# Changing a nanobody against a bacterial IPT/TIG domain

The starting design is a nanobody that lays its CDR3 loop along a strand of its target, a bacterial IPT/TIG domain-containing protein.

Target: MAVGSSPTVTDISPNSGPAAGGTTVTITGTNFTGAREVDFGNSPATSFTVVSATEVTAVSPAGSGAVDVTVATPSGRSATSAADRFTYGSASVPPFASVLGYHEVAADGGVFSFNAPFFGSMAGKPLD

Starting design: DVQLVESGGGLVQPGGSLRLSCAASGDISGIDKMGWYRQAPGKQRELVATITRDGSIYYADSVKGRFTISRDNAKNTVYLQMNSLRPEDTAVYYCNARKRISEYTVTYYWGQGTLVTVSS

The predicted pose of the binder on its target:
Amino acid sequence: MAVGSSPTVTDISPNSGPAAGGTTVTITGTNFTGAREVDFGNSPATSFTVVSATEVTAVSPAGSGAVDVTVATPSGRSATSAADRFTYGSASVPPFASVLGYHEVAADGGVFSFNAPFFGSMAGKPLD
Amino acid sequence: DVQLVESGGGLVQPGGSLRLSCAASGDISGIDKMGWYRQAPGKQRELVATITRDGSIYYADSVKGRFTISRDNAKNTVYLQMNSLRPEDTAVYYCNARKRISEYTVTYYWGQGTLVTVSS
């Protein structure tokens, strides 16, 4: 097993943003070259760019609560600390349907109409 | 510009099966991983399964042995076969694709989600 220098996160700015995501976060630290993943808790960043060995920018995904922002390279994943804590806004996690709407609007650019196949009350009848 | 189109969700009884599909189209040349996440009401989104371009597969512990991810490279489509479904599998299932758009930049694309309801 190769033991290289794992990335470290020493600061993130901003360290908070809306539950809907979309906040561009500057991640400062060490050993970011070759980063393959940036995660906000359990969710991948919407996107990220490795600016240098000491800076990554990432766009927050939708989420809730306080999460650790971690960076992973082939050499390892950054250890969690208070320096990487990102707090989603003071609002609670939106209801299931509202979270769905946020994602679907971004994908199509329009007002999302919930059209899940077989969602209706008739689902117990011959769906197949 | 990648579009992900999901299908296969619906209402099913406990113990039943569903097969989800996700077709990728558009500028797909940089996609190196596809997979499925799910989000149940009041919970955080969670990773379910992924498959990389080179065929490496991951499953969350909660679905291991019951769900199978597969890919049809000719159709740029990934599938999630969900067997032995339980009420706790009820969620909106989202297809996800990771795309390397440059040497330094990665972007993720998401489908619109397909609702899976497991209820008697």

Numbering is sequential along each chain, not an antibody scheme. The binder's Tyr104, Val106 and Tyr108 form backbone hydrogen bonds with the target's Val50, Phe48 and Thr46, respectively. Binder residues Tyr37, Tyr108 and Trp110 gather around target Pro44, while binder Arg98 hydrogen-bonds to the backbone of target Arg36. All structures and binding outcomes here are computed, not measured.

## T105Q

Is T105Q expected to enhance or reduce affinity?

Prediction: Expected to enhance it, making this design the running best. In CDR3, Thr105 hydrogen-bonds to target Thr49, whereas glutamine only grazes Phe48 and Thr49. The pose shifts and binder Arg98 gains a salt bridge with target Glu37, which may outweigh the lost bond.

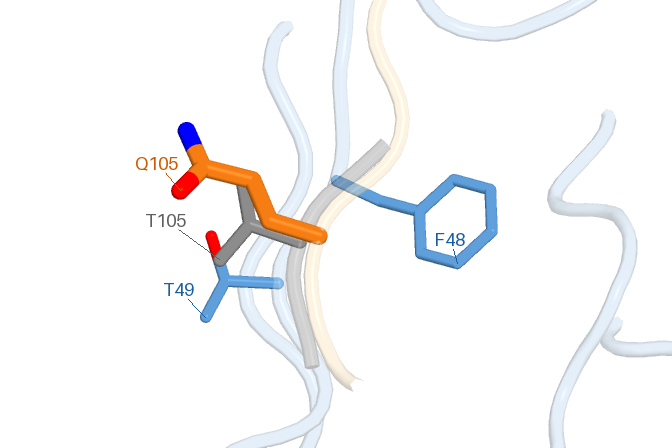
T105Q beside target Phe48 and Thr49, with the old side chain gray, the new one orange and target residues blue. The close-ups each come from a single predicted structure, whose polar contacts are dashed; the text goes by what most predictions agree on, which may be fewer bonds.

## Y108Q

Is Y108Q affinity-enhancing, affinity-reducing or affinity-neutral?

Prediction: Roughly neutral, so the running best stands. Glutamine keeps this CDR3 position's contact with target Pro44 and backbone bond to Thr46, but loses Phe48. A new hydrogen bond from binder Thr107 to the target's Thr46 backbone may compensate.

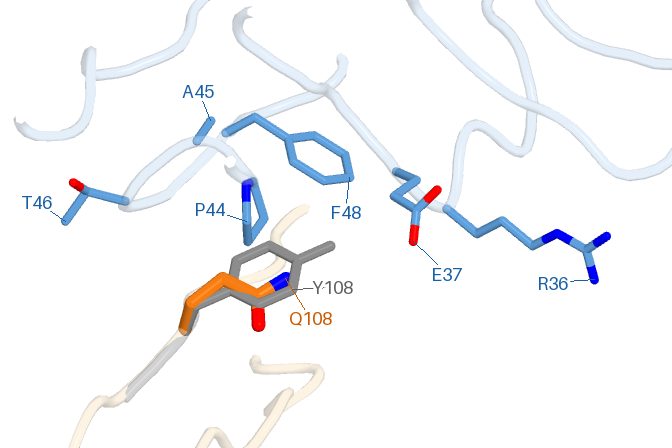
Y108Q near target Pro44, Thr46 and Phe48.

## K33R

Does K33R give better affinity than the running best has?

Prediction: No, poorer affinity. Both lysine and arginine at this CDR1 position form a salt bridge with target Glu37. The pose shifts, perhaps to fit the bulkier group, but the contacts do not explain the loss.

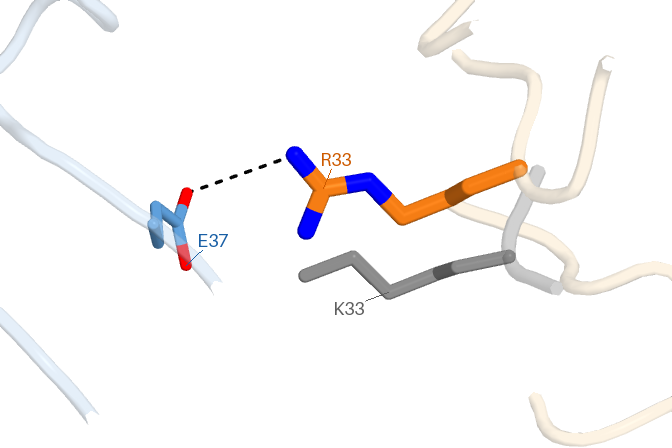
K33R beside target Glu37.

## N96H

Should N96H be expected to raise or lower affinity?

Prediction: Expected to lower it. Asn96, at the base of CDR3, brushes target Pro44, while histidine finds no lasting contact. Its ring may fit poorly here and nudge the binder aside.

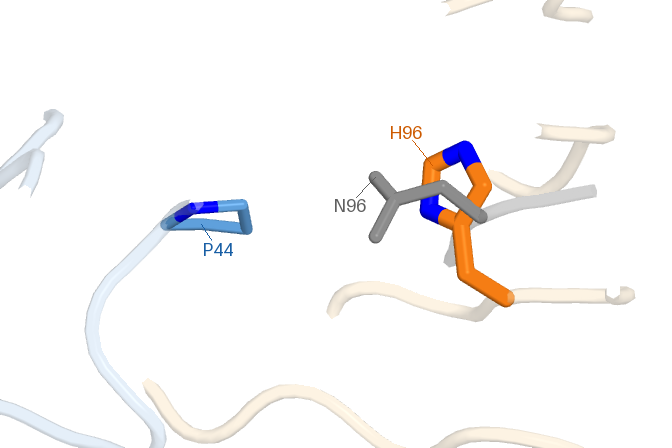
N96H near target Pro44.

## N96R and Y108H

Do N96R and Y108H together count as enhancing, reducing or neutral for affinity?

Prediction: Strongly reducing. Binder Asn96 and Tyr108 both lie by target Pro44, and with both replaced the binder cannot be placed reliably. A long, charged arginine may crowd this patch, though the pair does not isolate either change.

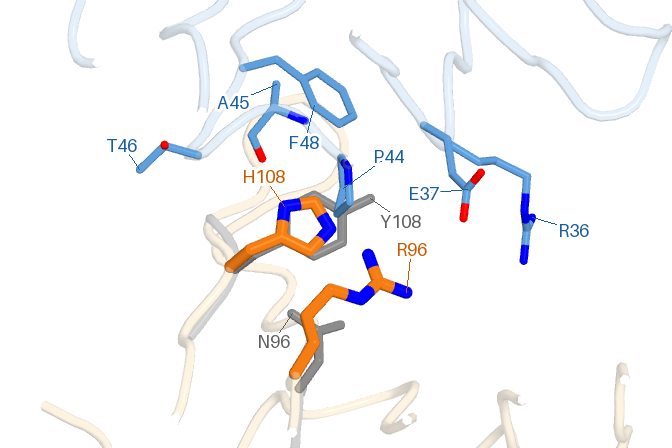
N96R and Y108H with target Pro44, Thr46 and Phe48.

## K33Q

Does K33Q improve on the affinity of the running best?

Prediction: No, affinity falls. Neutral glutamine gives up Lys33's salt bridge with target Glu37, and binder Tyr108 slips off target Phe48. Given the arginine result, both charge and shape seem to matter at position 33.

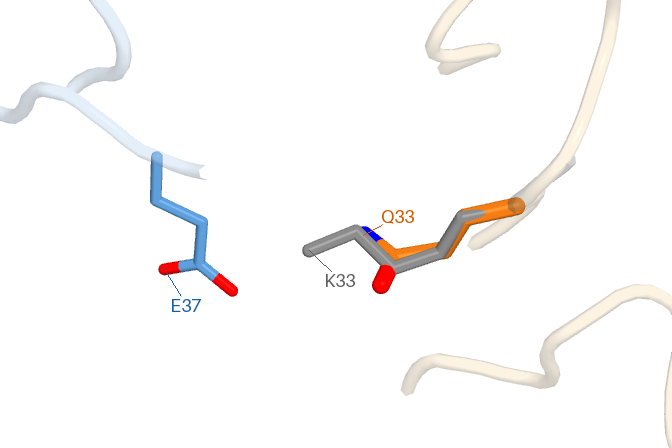
K33Q and target Glu37, with the old binder overlaid on the new pose.

## K33R and R98E

Are K33R and R98E together expected to enhance or reduce affinity?

Prediction: Expected to reduce it greatly, leaving no dependable pose. Binder Lys33 and Arg98 both pair with target Glu37 in the running best. Glutamate at 98 would probably repel that residue, although K33R is also unfavorable alone.

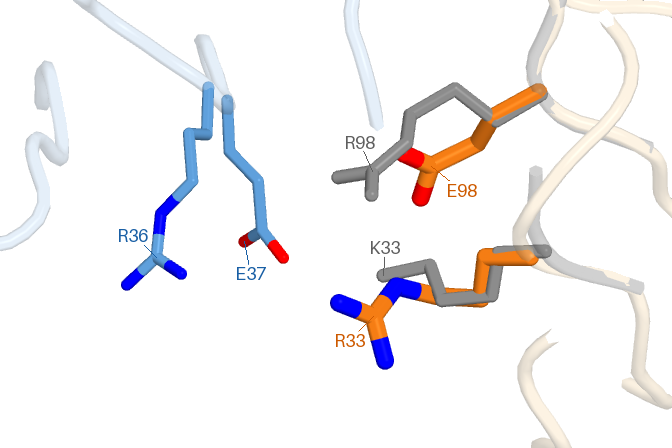
K33R and R98E overlaid on the earlier pose, by target Arg36 and Glu37.

## R100F and V106M

Is the pair R100F and V106M affinity-enhancing, affinity-reducing or affinity-neutral?

Prediction: Affinity-reducing. In CDR3, Arg100 skims target Ala35 and Arg36, and phenylalanine skims only Arg36. Met106 keeps valine's backbone bond and packing with target Phe48 and also reaches Arg36. However, the shifted pose separates binder Arg98 from target Glu37 and binder Tyr108 from Phe48, which may cost more than is gained.

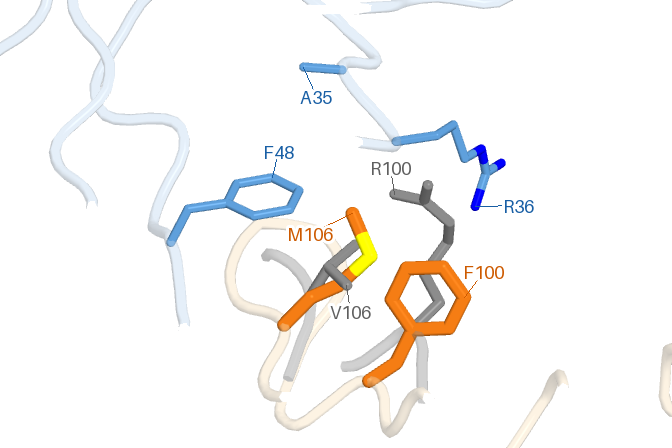
R100F and V106M near target Ala35, Arg36 and Phe48.

## R98F

Does R98F give tighter binding than the running best?

Prediction: No, far weaker binding, and the pose becomes uncertain. Phenylalanine's side chain can supply neither Arg98's hydrogen bond to the target's Arg36 backbone nor its salt bridge with Glu37, suggesting that this CDR3 position is a polar anchor.

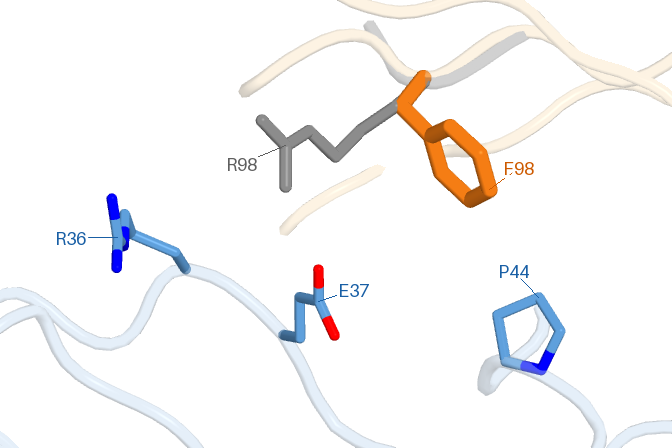
R98F overlaid on the earlier pose, with target Arg36, Glu37 and Pro44.

## Y108P

Is Y108P expected to strengthen or weaken binding?

Prediction: Expected to weaken it sharply, with no trustworthy placement. Tyr108 rests against target Pro44 and Phe48 and pairs with the Thr46 backbone. Proline lacks an amide hydrogen and constrains the chain, so it probably disrupts that pairing.

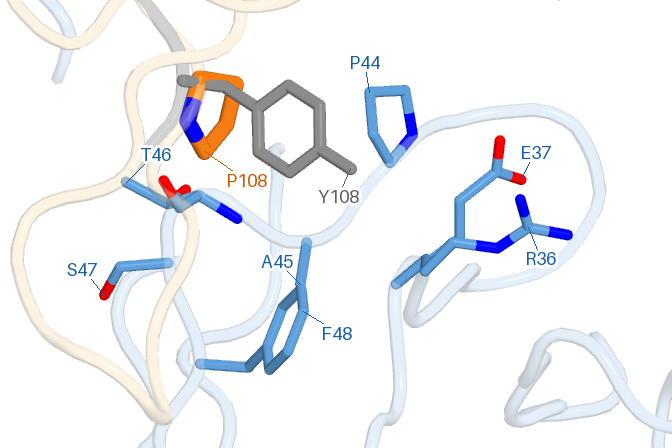
Y108P overlaid on the earlier pose, near target Pro44, Thr46 and Phe48.

## R100L

Which describes R100L: affinity-enhancing, affinity-reducing or affinity-neutral?

Prediction: Affinity-enhancing, and it joins T105Q in the running best. Arg100 only brushes target Ala35 and Arg36, and leucine makes no consistent contact in the different pose that results. Removing a positive charge near Arg36 may help, but direct contacts do not explain the gain.

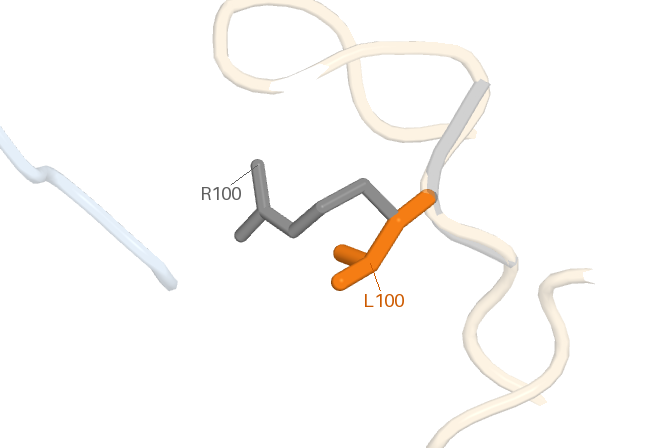
R100L with the old binder overlaid on the new pose and no target residue close enough to draw.

## R98W

Does R98W offer better affinity than the running best?

Prediction: No, much poorer affinity. Arg98 still hydrogen-bonds to the target's Arg36 backbone in the running best, whereas the tryptophan design has no reliable pose. The rigid ring system probably cannot reproduce arginine's reach.

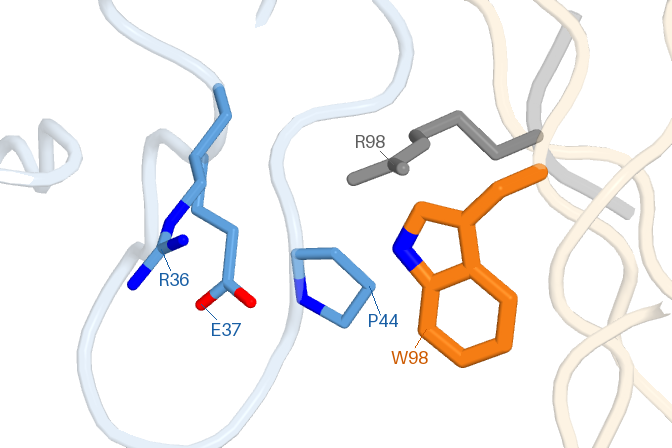
R98W with target Arg36, Glu37 and Pro44.

## R98K

Is R98K expected to enhance or reduce affinity?

Prediction: Expected to reduce it. Lysine keeps the charge and the bond to the target's Arg36 backbone, yet the binder sits differently. Arginine's broader hydrogen-bonding group may hold a better geometry.

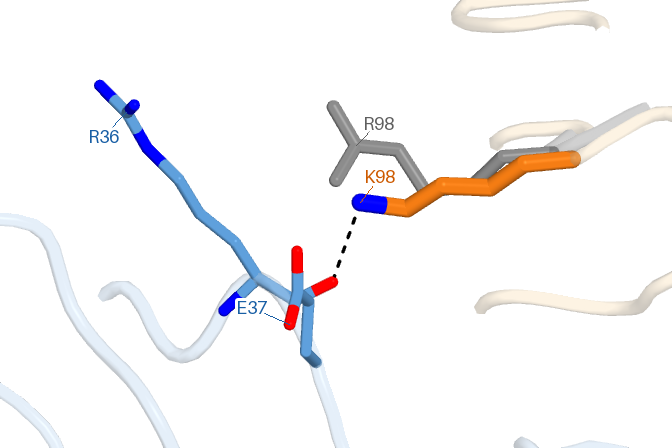
R98K beside target Arg36 and Glu37.

## Y104T and Y108H

Are Y104T and Y108H together enhancing, reducing or neutral for affinity?

Prediction: Strongly enhancing, and both enter the running best. In a different pose, CDR3's Thr104 keeps tyrosine's backbone bond with target Val50 and now also packs against it. His108 retains the contacts with target Pro44 and Thr46. Threonine's preference for strands may help, but neither change is tested alone.

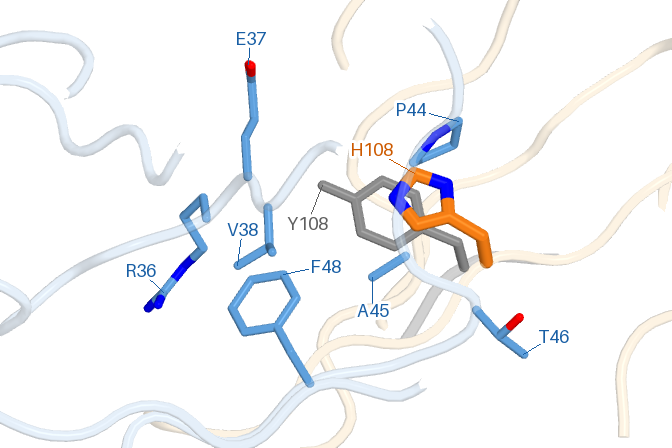
Y108H near target Pro44, Thr46 and Phe48.

## H108W

Does H108W give better affinity than the running best has?

Prediction: No, poorer affinity, so His108 stays. Tryptophan keeps the packing against target Pro44 and the backbone bond with Thr46. The pose shifts, possibly to accommodate the larger ring, but the contacts show no clear cause.

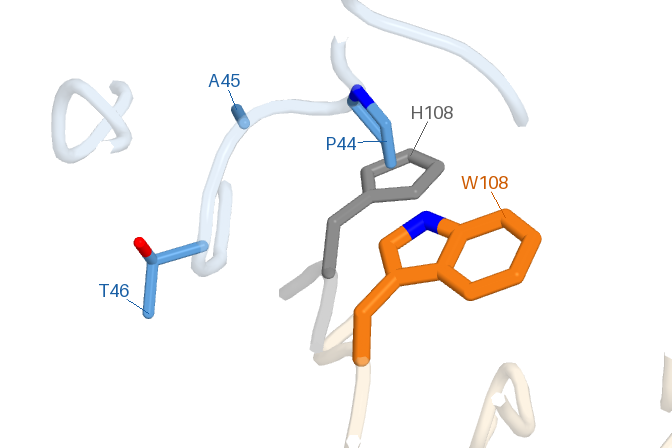
H108W beside target Pro44, Ala45 and Thr46.

## What this target wants from a binder

The best design overall carries T105Q, R100L, Y104T and Y108H. Its interface is modelled with confidence, and it is predicted to bind far better than the start.

Final design: DVQLVESGGGLVQPGGSLRLSCAASGDISGIDKMGWYRQAPGKQRELVATITRDGSIYYADSVKGRFTISRDNAKNTVYLQMNSLRPEDTAVYYCNARKLISETQVTHYWGQGTLVTVSS

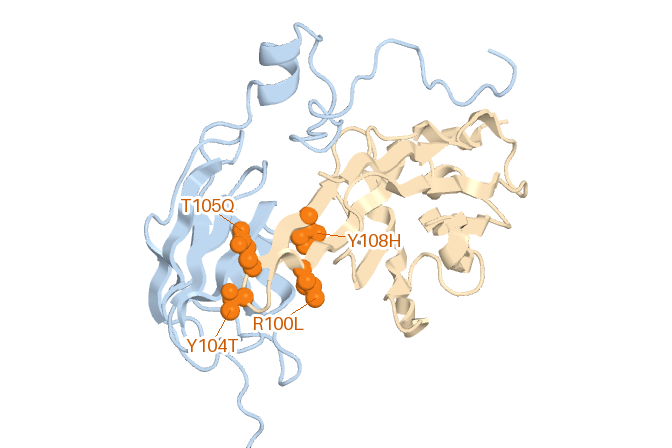
The final complex, with the target pale blue, the binder pale orange and side chains that differ from the start as orange spheres.

The predictions favor a CDR3 that pairs like a strand, with binder Thr104, Val106 and His108 bonded to the backbone of target Val50, Phe48 and Thr46, and binder Thr107 resting on target Ser47. Binder Tyr37, His108 and Trp110 supply rings around target Pro44. Position 108 accommodates tyrosine, glutamine or, alongside Thr104, histidine. Tryptophan fares worse than histidine there, and proline far worse than tyrosine.

They also favor positive charges of particular shapes facing target Glu37: lysine at binder position 33 and arginine at 98, which also holds the backbone of target Arg36. Glutamine is preferred to threonine at 105, and leucine to arginine at 100, where it lies against target Arg36 in the final complex. The predictions argue against aromatic residues at 98 and histidine at 96 and, from paired changes only, against glutamate at 98, arginine at 96, and Phe100 combined with Met106.